# Nanobody variants against malonate decarboxylase acyl carrier protein

The target was bacterial malonate decarboxylase acyl carrier protein: METLRYVYEGKRKITKRAHIGVVASGDLEILVEPTEEKEAIVTIKTGSEGFKEVWEAVLERFFIKNEVTGIFTINDFGATPGVVGLRLAQVLEVSEYE

Starting nanobody, numbered sequentially: QVQLVESGGGLVQAGGSLRLSCAASRYNISRYNTAWFRRAPGKEREFVAAINRRGDSTYYADSVKGRFTISRDHAKNTVSLQMNSLRPEDTAVYYCAITFLLDDPTIESNYPYWGQGTRVTVSA

Predicted structure:
Amino acid sequence: METLRYVYEGKRKITKRAHIGVVASGDLEILVEPTEEKEAIVTIKTGSEGFKEVWEAVLERFFIKNEVTGIFTINDFGATPGVVGLRLAQVLEVSEYE
Amino acid sequence: QVQLVESGGGLVQAGGSLRLSCAASRYNISRYNTAWFRRAPGKEREFVAAINRRGDSTYYADSVKGRFTISRDHAKNTVSLQMNSLRPEDTAVYYCAITFLLDDPTIESNYPYWGQGTRVTVSA
Repeated sequence: METLRYVYEGKRKITKRAHIGVVASGDLEILVEPTEEKEAIVTIKTGSEGFKEVWEAVLERFFIKNEVTGIFTINDFGATPGVVGLRLAQVLEVSEYE
Repeated sequence: QVQLVESGGGLVQAGGSLRLSCAASRYNISRYNTAWFRRAPGKEREFVAAINRRGDSTYYADSVKGRFTISRDHAKNTVSLQMNSLRPEDTAVYYCAITFLLDDPTIESNYPYWGQGTRVTVSA
């Protein structure tokens, strides 16, 4: 089990807390909560140790592009980079609609 | 991909000063936590100083505390290392490195992006 924390500058606020994903092999779950800070703090719990560079690449692509703020909690159950990207996009969409 | 460029290295006498700068391509370096590392001839690369992206937390190796100051220059979009009271043992190639990771800023493996380095030589 590995825990990673990342921070990204952001300005795009979300409107509500959101929780998406599946607790299942090859997938992940994501919780996001609004913050007053102009940043995204991303905490990841993963059983896939040694993939720090992969996580950084996937997260950088998403957060630099979207500039979203919030407190993201990710529980990873062996998701591929493509699934991570999909779930991040889904949680952002859900968090921005009422 | 982001690229880092260090500048400000050179030859200086012991007791002198130098100011190193680090700039990032594509994106403002202020998006990143930034550190300086150095490698002396025949030695492993070692941590020198770090500053978080906001600029409100700084970290220094014991060997440089009180002599070196890391800072952000928002006008130039650079991170600088002011090196005062230089000693011959400060002779090294100095590298700028950046990360989004919030983990221990002194650990080399926490930095995925590195500059080419700038040489600092301190003569007796």

Every structure and binding outcome here was predicted by computation, not measured.

## Variant 1

The binder received threonine in place of Asn28, tyrosine in place of Arg31 (both CDR1) and arginine in place of Pro112 (CDR3). Asn28 had no steady contact, Arg31 grazed target Glu9 and Ile64, and Pro112 rested on target Glu56. The predicted outcome for target engagement was an improvement, and this became the current lead.

In a shifted pose, Thr28 hydrogen-bonded to target Glu9, while Tyr31 lay against target Glu9, Lys38 and Glu39. Arg112 kept the Glu56 contact and formed a salt bridge with target Glu60. Binder Tyr32 gained contacts, though binder Arg54 lost its bridge to target Glu39. The new polar pairings probably suited this acidic surface, but no mutation could be credited alone.

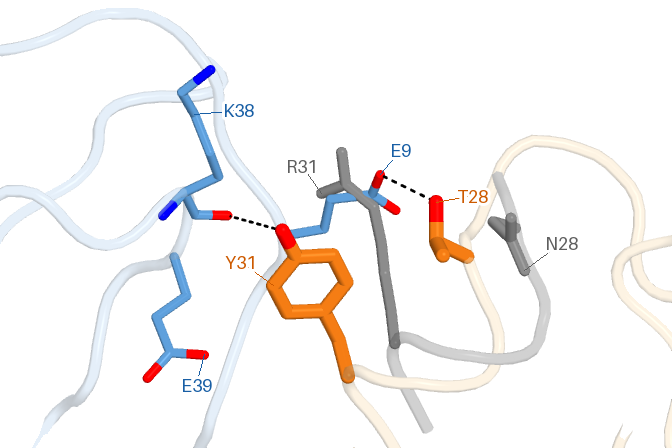
Tyrosine in place of Arg31 and threonine in place of Asn28 (old side chains gray, new orange), with target Glu9, Lys38 and Glu39 (blue). These views use one predicted model apiece and draw its polar contacts as dashes; the text counts only contacts that most of the models share.

## Variant 2

This variant carried lysine in place of Arg53 (CDR2), tyrosine in place of Leu102 and lysine in place of Tyr113 (both CDR3). On the target, Arg53 had paired with Glu39, Leu102 had covered Arg5 through Val7, and Tyr113 had hydrogen-bonded to Glu60. With these in place, the binder was predicted to greatly underperform the current lead. No reliable complex emerged to explain why.

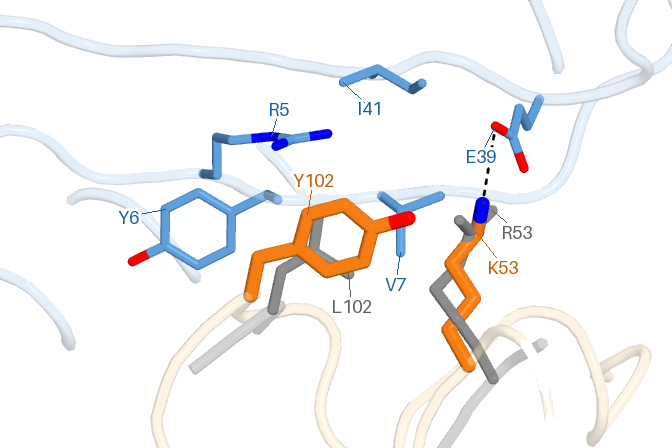
Tyrosine in place of Leu102 and lysine in place of Arg53, with target Arg5, Val7 and Glu39.

## Variant 3

Next came asparagine in place of Tyr31 and, in CDR3, leucine in place of both Phe100 and Pro105. Tyr31 had hydrogen-bonded to target Lys38's backbone, Phe100 had touched target Tyr8 and Glu60, and Pro105 had no consistent partner. Once these were introduced, predicted binding became much weaker. The pose was uncertain, but losing two aromatic rings may have cost packing.

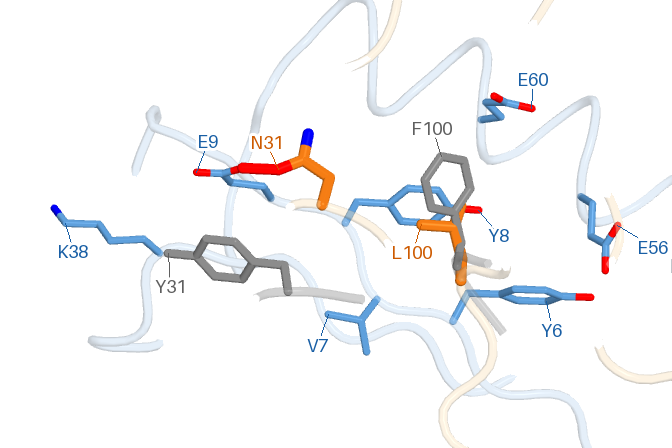
Leucine in place of Phe100 and asparagine in place of Tyr31, with target Tyr8, Glu9 and Lys38.

## Variant 4

Phenylalanine went in place of Leu102, which had lain along the target strand at Arg5, Tyr6 and Val7. Next to the current lead, this variant was predicted to bind far worse. It could not be placed reliably; perhaps the rigid ring fitted the strand less well than leucine.

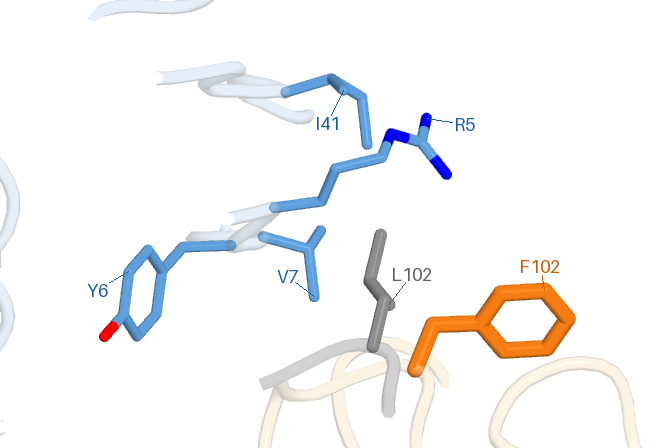
Phenylalanine in place of Leu102, with target Arg5, Tyr6 and Val7.

## Variant 5

The mutations were tyrosine in place of Arg26 (CDR1), asparagine in place of Thr28 and leucine in place of Phe100. The old residues had, respectively, grazed target Ile64, hydrogen-bonded to Glu9, and touched Tyr8 and Glu60. Modeling suggested much looser binding than the current lead's. No dependable pose resulted, though losing threonine's hydroxyl plausibly contributed.

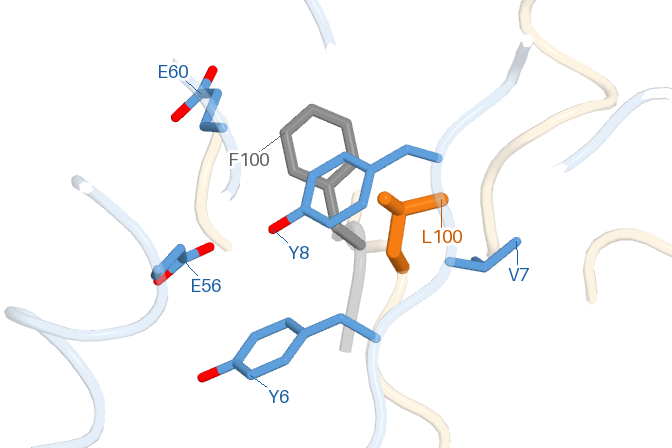
Leucine in place of Phe100, with target Tyr8 and Glu60.

## Variant 6

The binder took aspartate in place of Tyr31, valine in place of Tyr32 (CDR1) and lysine in place of Asn110 (CDR3). The tyrosines had contacted target Val7, Glu9, Lys38 and Glu39, and Asn110 had hydrogen-bonded to target Lys52. The predicted outcome was a steep decline. The geometry was unresolved, but both new charges may have met like charges on the target.

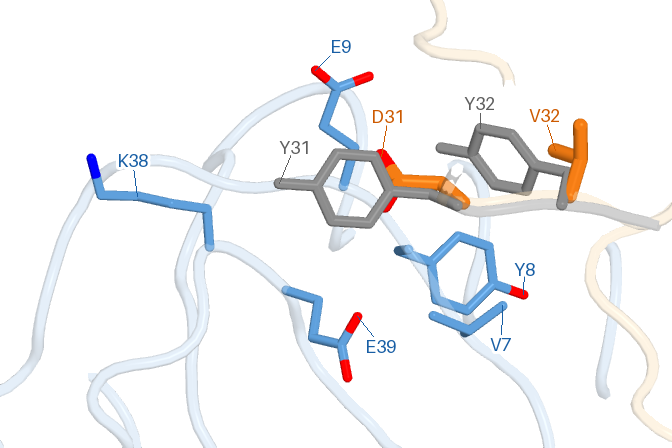
Aspartate in place of Tyr31 and valine in place of Tyr32, with target Val7, Glu9 and Glu39.

## Variant 7

This variant combined arginine in place of Tyr32, tyrosine in place of Phe100 and glycine in place of Ser109 (CDR3). Tyr32 had contacted target Val7 and Glu9, Phe100 had touched target Tyr8 and Glu60, and Ser109 had brushed target Lys52. The computed outcome for engagement was a large loss. Without a trustworthy pose, the cause stayed open.

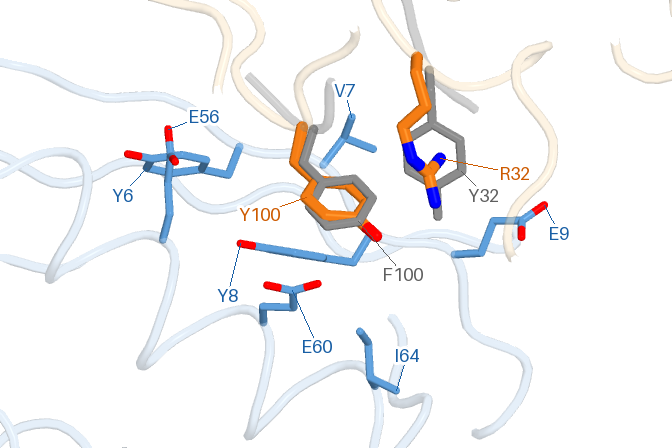
Tyrosine in place of Phe100 and arginine in place of Tyr32, with target Val7, Tyr8 and Glu9.

## Variant 8

Tryptophan went in place of Leu102, which had covered target Arg5 through Val7. With it, the binder was predicted to fall far short of the current lead. Its placement was uncertain, and the result again suggested that bulky rings fitted poorly here.

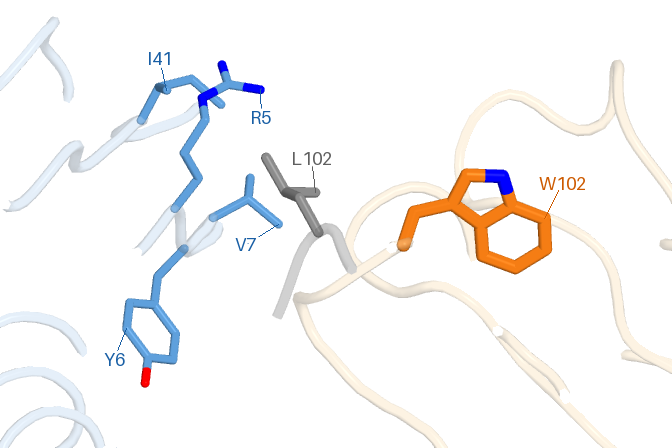
Tryptophan in place of Leu102, with target Arg5, Val7 and Ile41.

## Variant 9

Asparagine went in place of Arg112, which had touched Glu56 and paired with Glu60 on the target's helix. Once it was introduced, the nanobody became a much weaker predicted binder. No clear pose emerged, but short, neutral asparagine could not supply a salt bridge, a likely cause.

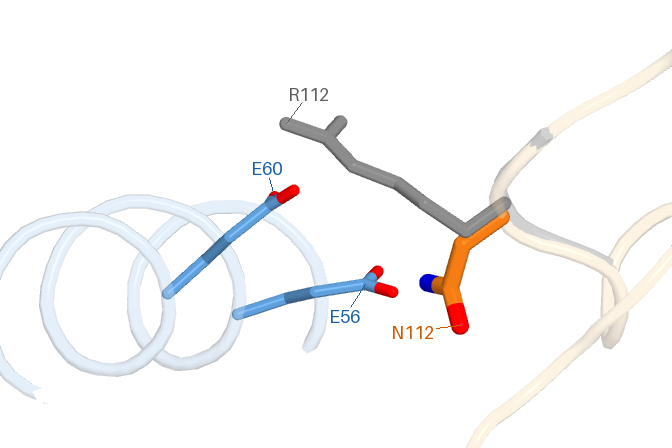
Asparagine in place of Arg112, with target Glu56 and Glu60.

## Variant 10

Alanine went in place of Phe100, which had touched target Tyr8 and Glu60 and shared a backbone hydrogen bond with target Val7. Next to the current lead, this variant was predicted to bind far better, and it took over as lead.

Ala100 kept the Val7 bond and Tyr8 contact, and its backbone hydrogen-bonded to target Glu56. Binder Thr99 and Ser109 gained hydrogen bonds to target Glu56 and Lys52, respectively, although some packing on target Lys38 and Lys52 disappeared. Removing the ring probably let CDR3 settle closer to the helix.

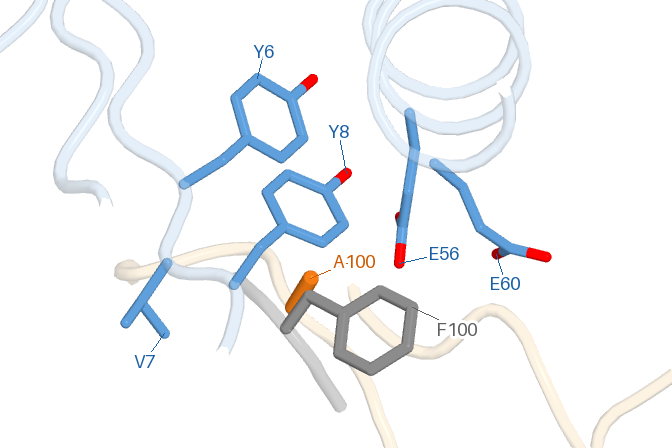
Alanine in place of Phe100, with target Val7, Tyr8 and Glu56.

## Variant 11

CDR3 received valine in place of both Thr99 and Ala100, and aspartate in place of Leu102. The first two had hydrogen-bonded to target Glu56, while Leu102 had lined the target strand. Modeling suggested much looser binding than the current lead's. No credible pose emerged; a missing hydroxyl, crowding or misplaced charge could each have contributed.

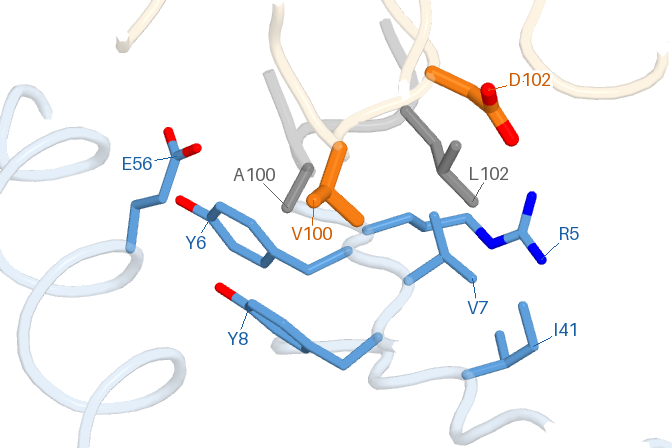
Valine in place of Ala100 and aspartate in place of Leu102, with target Arg5, Val7 and Glu56.

## Variant 12

Leucine went in place of Pro105, which had made no lasting target contact. The predicted outcome for binding was a sharp decline, with no settled pose. Contacts did not explain this, though proline's rigidity may have supported CDR3's shape.

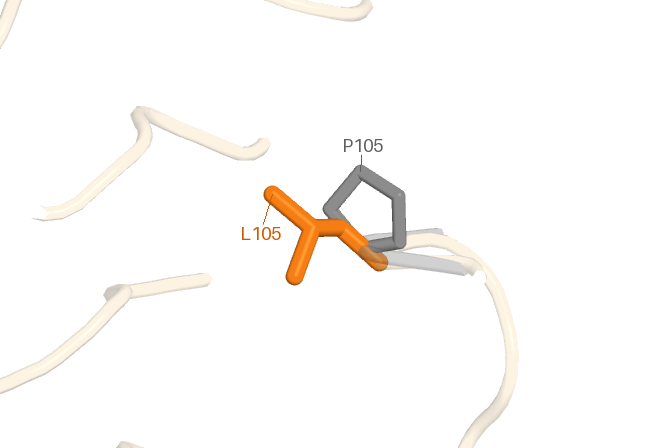
Leucine in place of Pro105, with no target residue near enough to draw.

## Variant 13

Arginine went in place of Tyr31, which had rested against target Glu9 and Glu39. The predicted outcome for engagement was a large loss. Arg31 only skimmed the target. Despite new contacts elsewhere, binder Thr28 lost its bond to target Glu9, and binder Tyr32 left target Val7 and Tyr8. Ring packing apparently mattered more here than complementary charge.

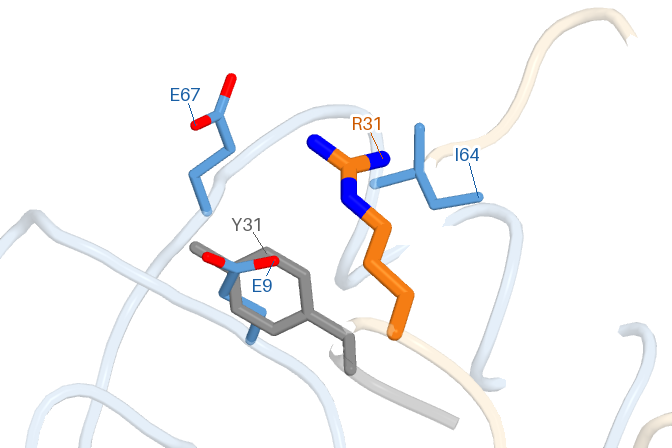
Arginine in place of Tyr31, with target Glu9, Ile64 and Glu67.

## Variant 14

Glutamate went in place of Arg53, which had touched target Val7 and formed a salt bridge with target Glu39. With this mutation, the binder greatly underperformed the current lead in prediction. The pose was indeterminate, but reversing the charge probably turned attraction into repulsion.

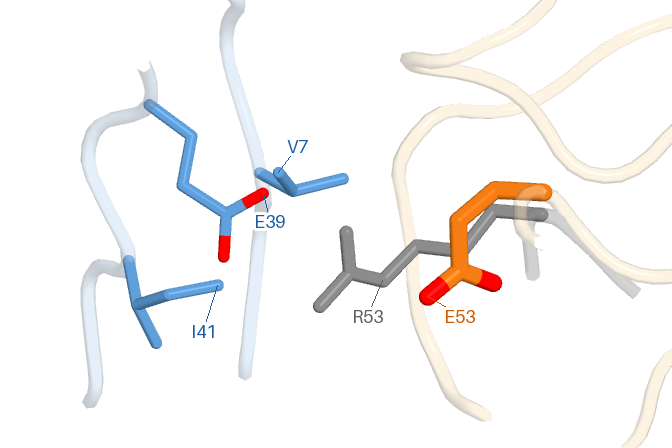
Glutamate in place of Arg53, with target Val7 and Glu39.

## Variant 15

This variant had methionine in place of both Arg53 and Leu101 (CDR3), and glutamine in place of Leu102. Arg53 had paired with target Glu39, and the leucines had covered target Arg5 through Val7. Once these were introduced, expected binding became much weaker. No reliable structure resulted, leaving lost charge and altered strand packing as possible causes.

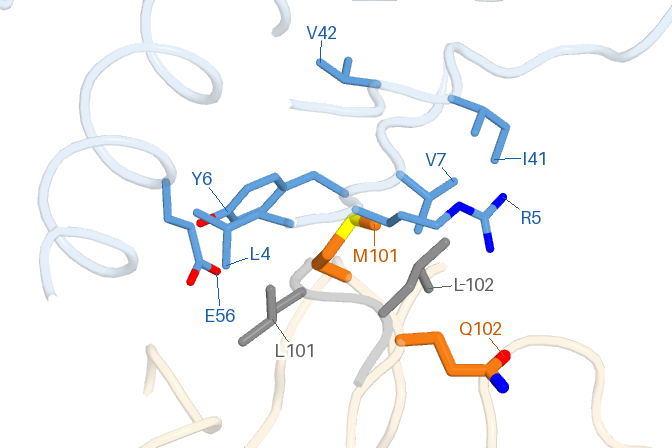
Methionine in place of Leu101 and glutamine in place of Leu102, with target Arg5, Tyr6 and Val7.

## Variant 16

Valine went in place of Leu102, which had spanned target Arg5, Tyr6 and Val7. Next to the current lead, this variant was predicted to bind far worse. Val102 kept the backbone bond to target Arg5 but touched only that residue, and binder Tyr32 lost its strand contacts. Valine was probably too short.

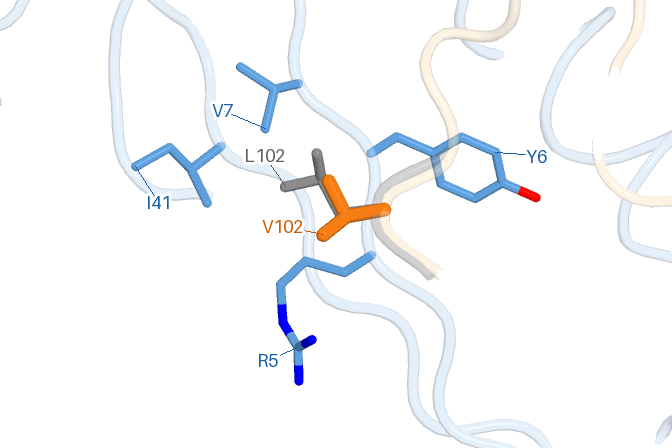
Valine in place of Leu102, with target Arg5, Tyr6 and Val7.

## Variant 17

Leucine went in place of Tyr32, which had leaned on target Val7 and Tyr8 and hydrogen-bonded to target Glu9's backbone. The modeled complex suggested looser binding than the current lead's. Leu32 merely brushed target Val7, probably because it lacked tyrosine's reach and hydroxyl.

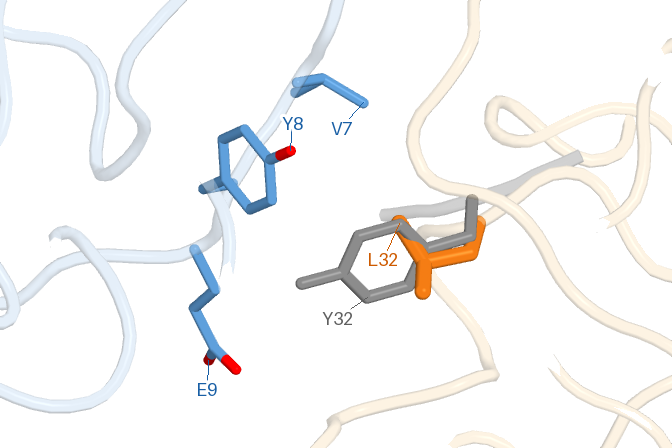
Leucine in place of Tyr32, with target Val7, Tyr8 and Glu9.

## Variant 18

The binder took asparagine in place of Tyr31, methionine in place of Leu101 and valine in place of Arg112. On the target, Tyr31 had contacted Glu9 and Glu39, Leu101 had touched Tyr6, and Arg112 had engaged Glu56, Ala57 and Glu60. The predicted outcome was a steep decline. The pose was uncertain, though removing the salt bridge plausibly contributed.

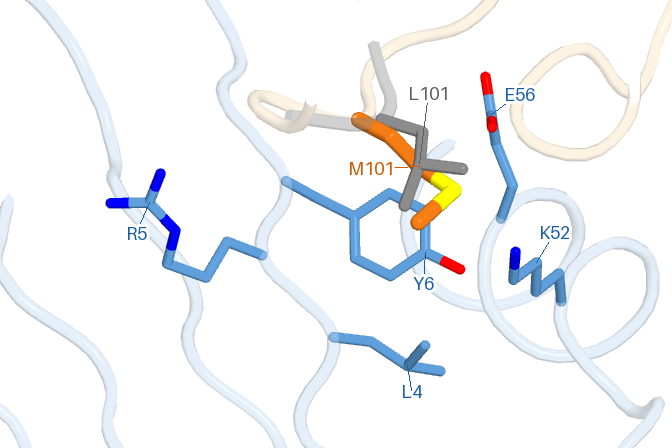
Methionine in place of Leu101, with target Tyr6 and Lys52.

## Variant 19

Aspartate went in place of Tyr31, which had lain against target Glu9 and Glu39. The computed outcome for engagement was a large loss. The binder adopted a different pose, with Asp31 against target Ile64, perhaps reflecting both the missing ring and repulsion from the glutamates.

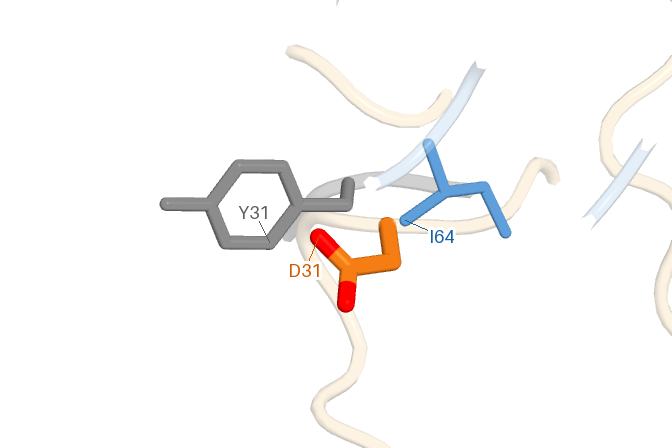
Aspartate in place of Tyr31, with target Ile64.

## The best design

Variant 10 ranked best, carrying Thr28, Tyr31, Ala100 and Arg112. It was predicted to bind far better than the start, with moderate confidence in its interface.

Its sequence: QVQLVESGGGLVQAGGSLRLSCAASRYTISYYNTAWFRRAPGKEREFVAAINRRGDSTYYADSVKGRFTISRDHAKNTVSLQMNSLRPEDTAVYYCAITALLDDPTIESNYRYWGQGTRVTVSA

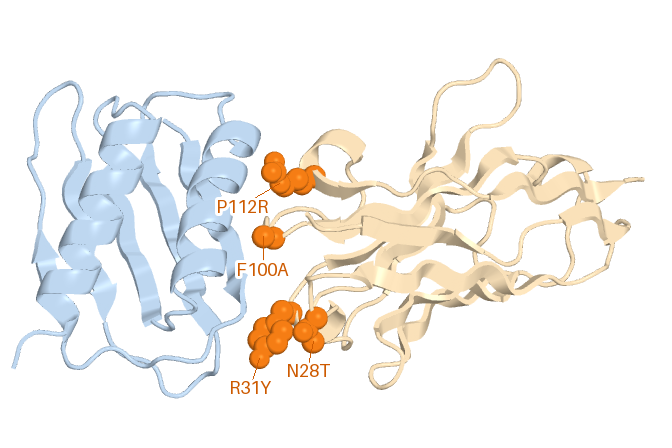
The final complex, with the target pale blue, the binder pale orange and side chains that differ from the start as orange spheres.

## What this target wants

Along the target strand from Arg5 to Glu9, the predictions favored backbone pairing through binder positions 100 and 102, with small alanine at 100 and leucine at 102. They also favored tyrosines at 31 and 32 for packing, accompanied by a hydrogen bond from binder Thr28.

Binder arginines at 53 and 112 were favored opposite target Glu39 and Glu60. Binder Thr99, Ser109, Asn110 and Tyr113 hydrogen-bonded to the helix, and Leu101 touched target Tyr6, though none was tested alone.

In the binder, the predictions disfavored phenylalanine at 100, aromatic rings or valine at 102, arginine or aspartate at 31, leucine at 32, glutamate at 53, asparagine at 112 and leucine in place of Pro105.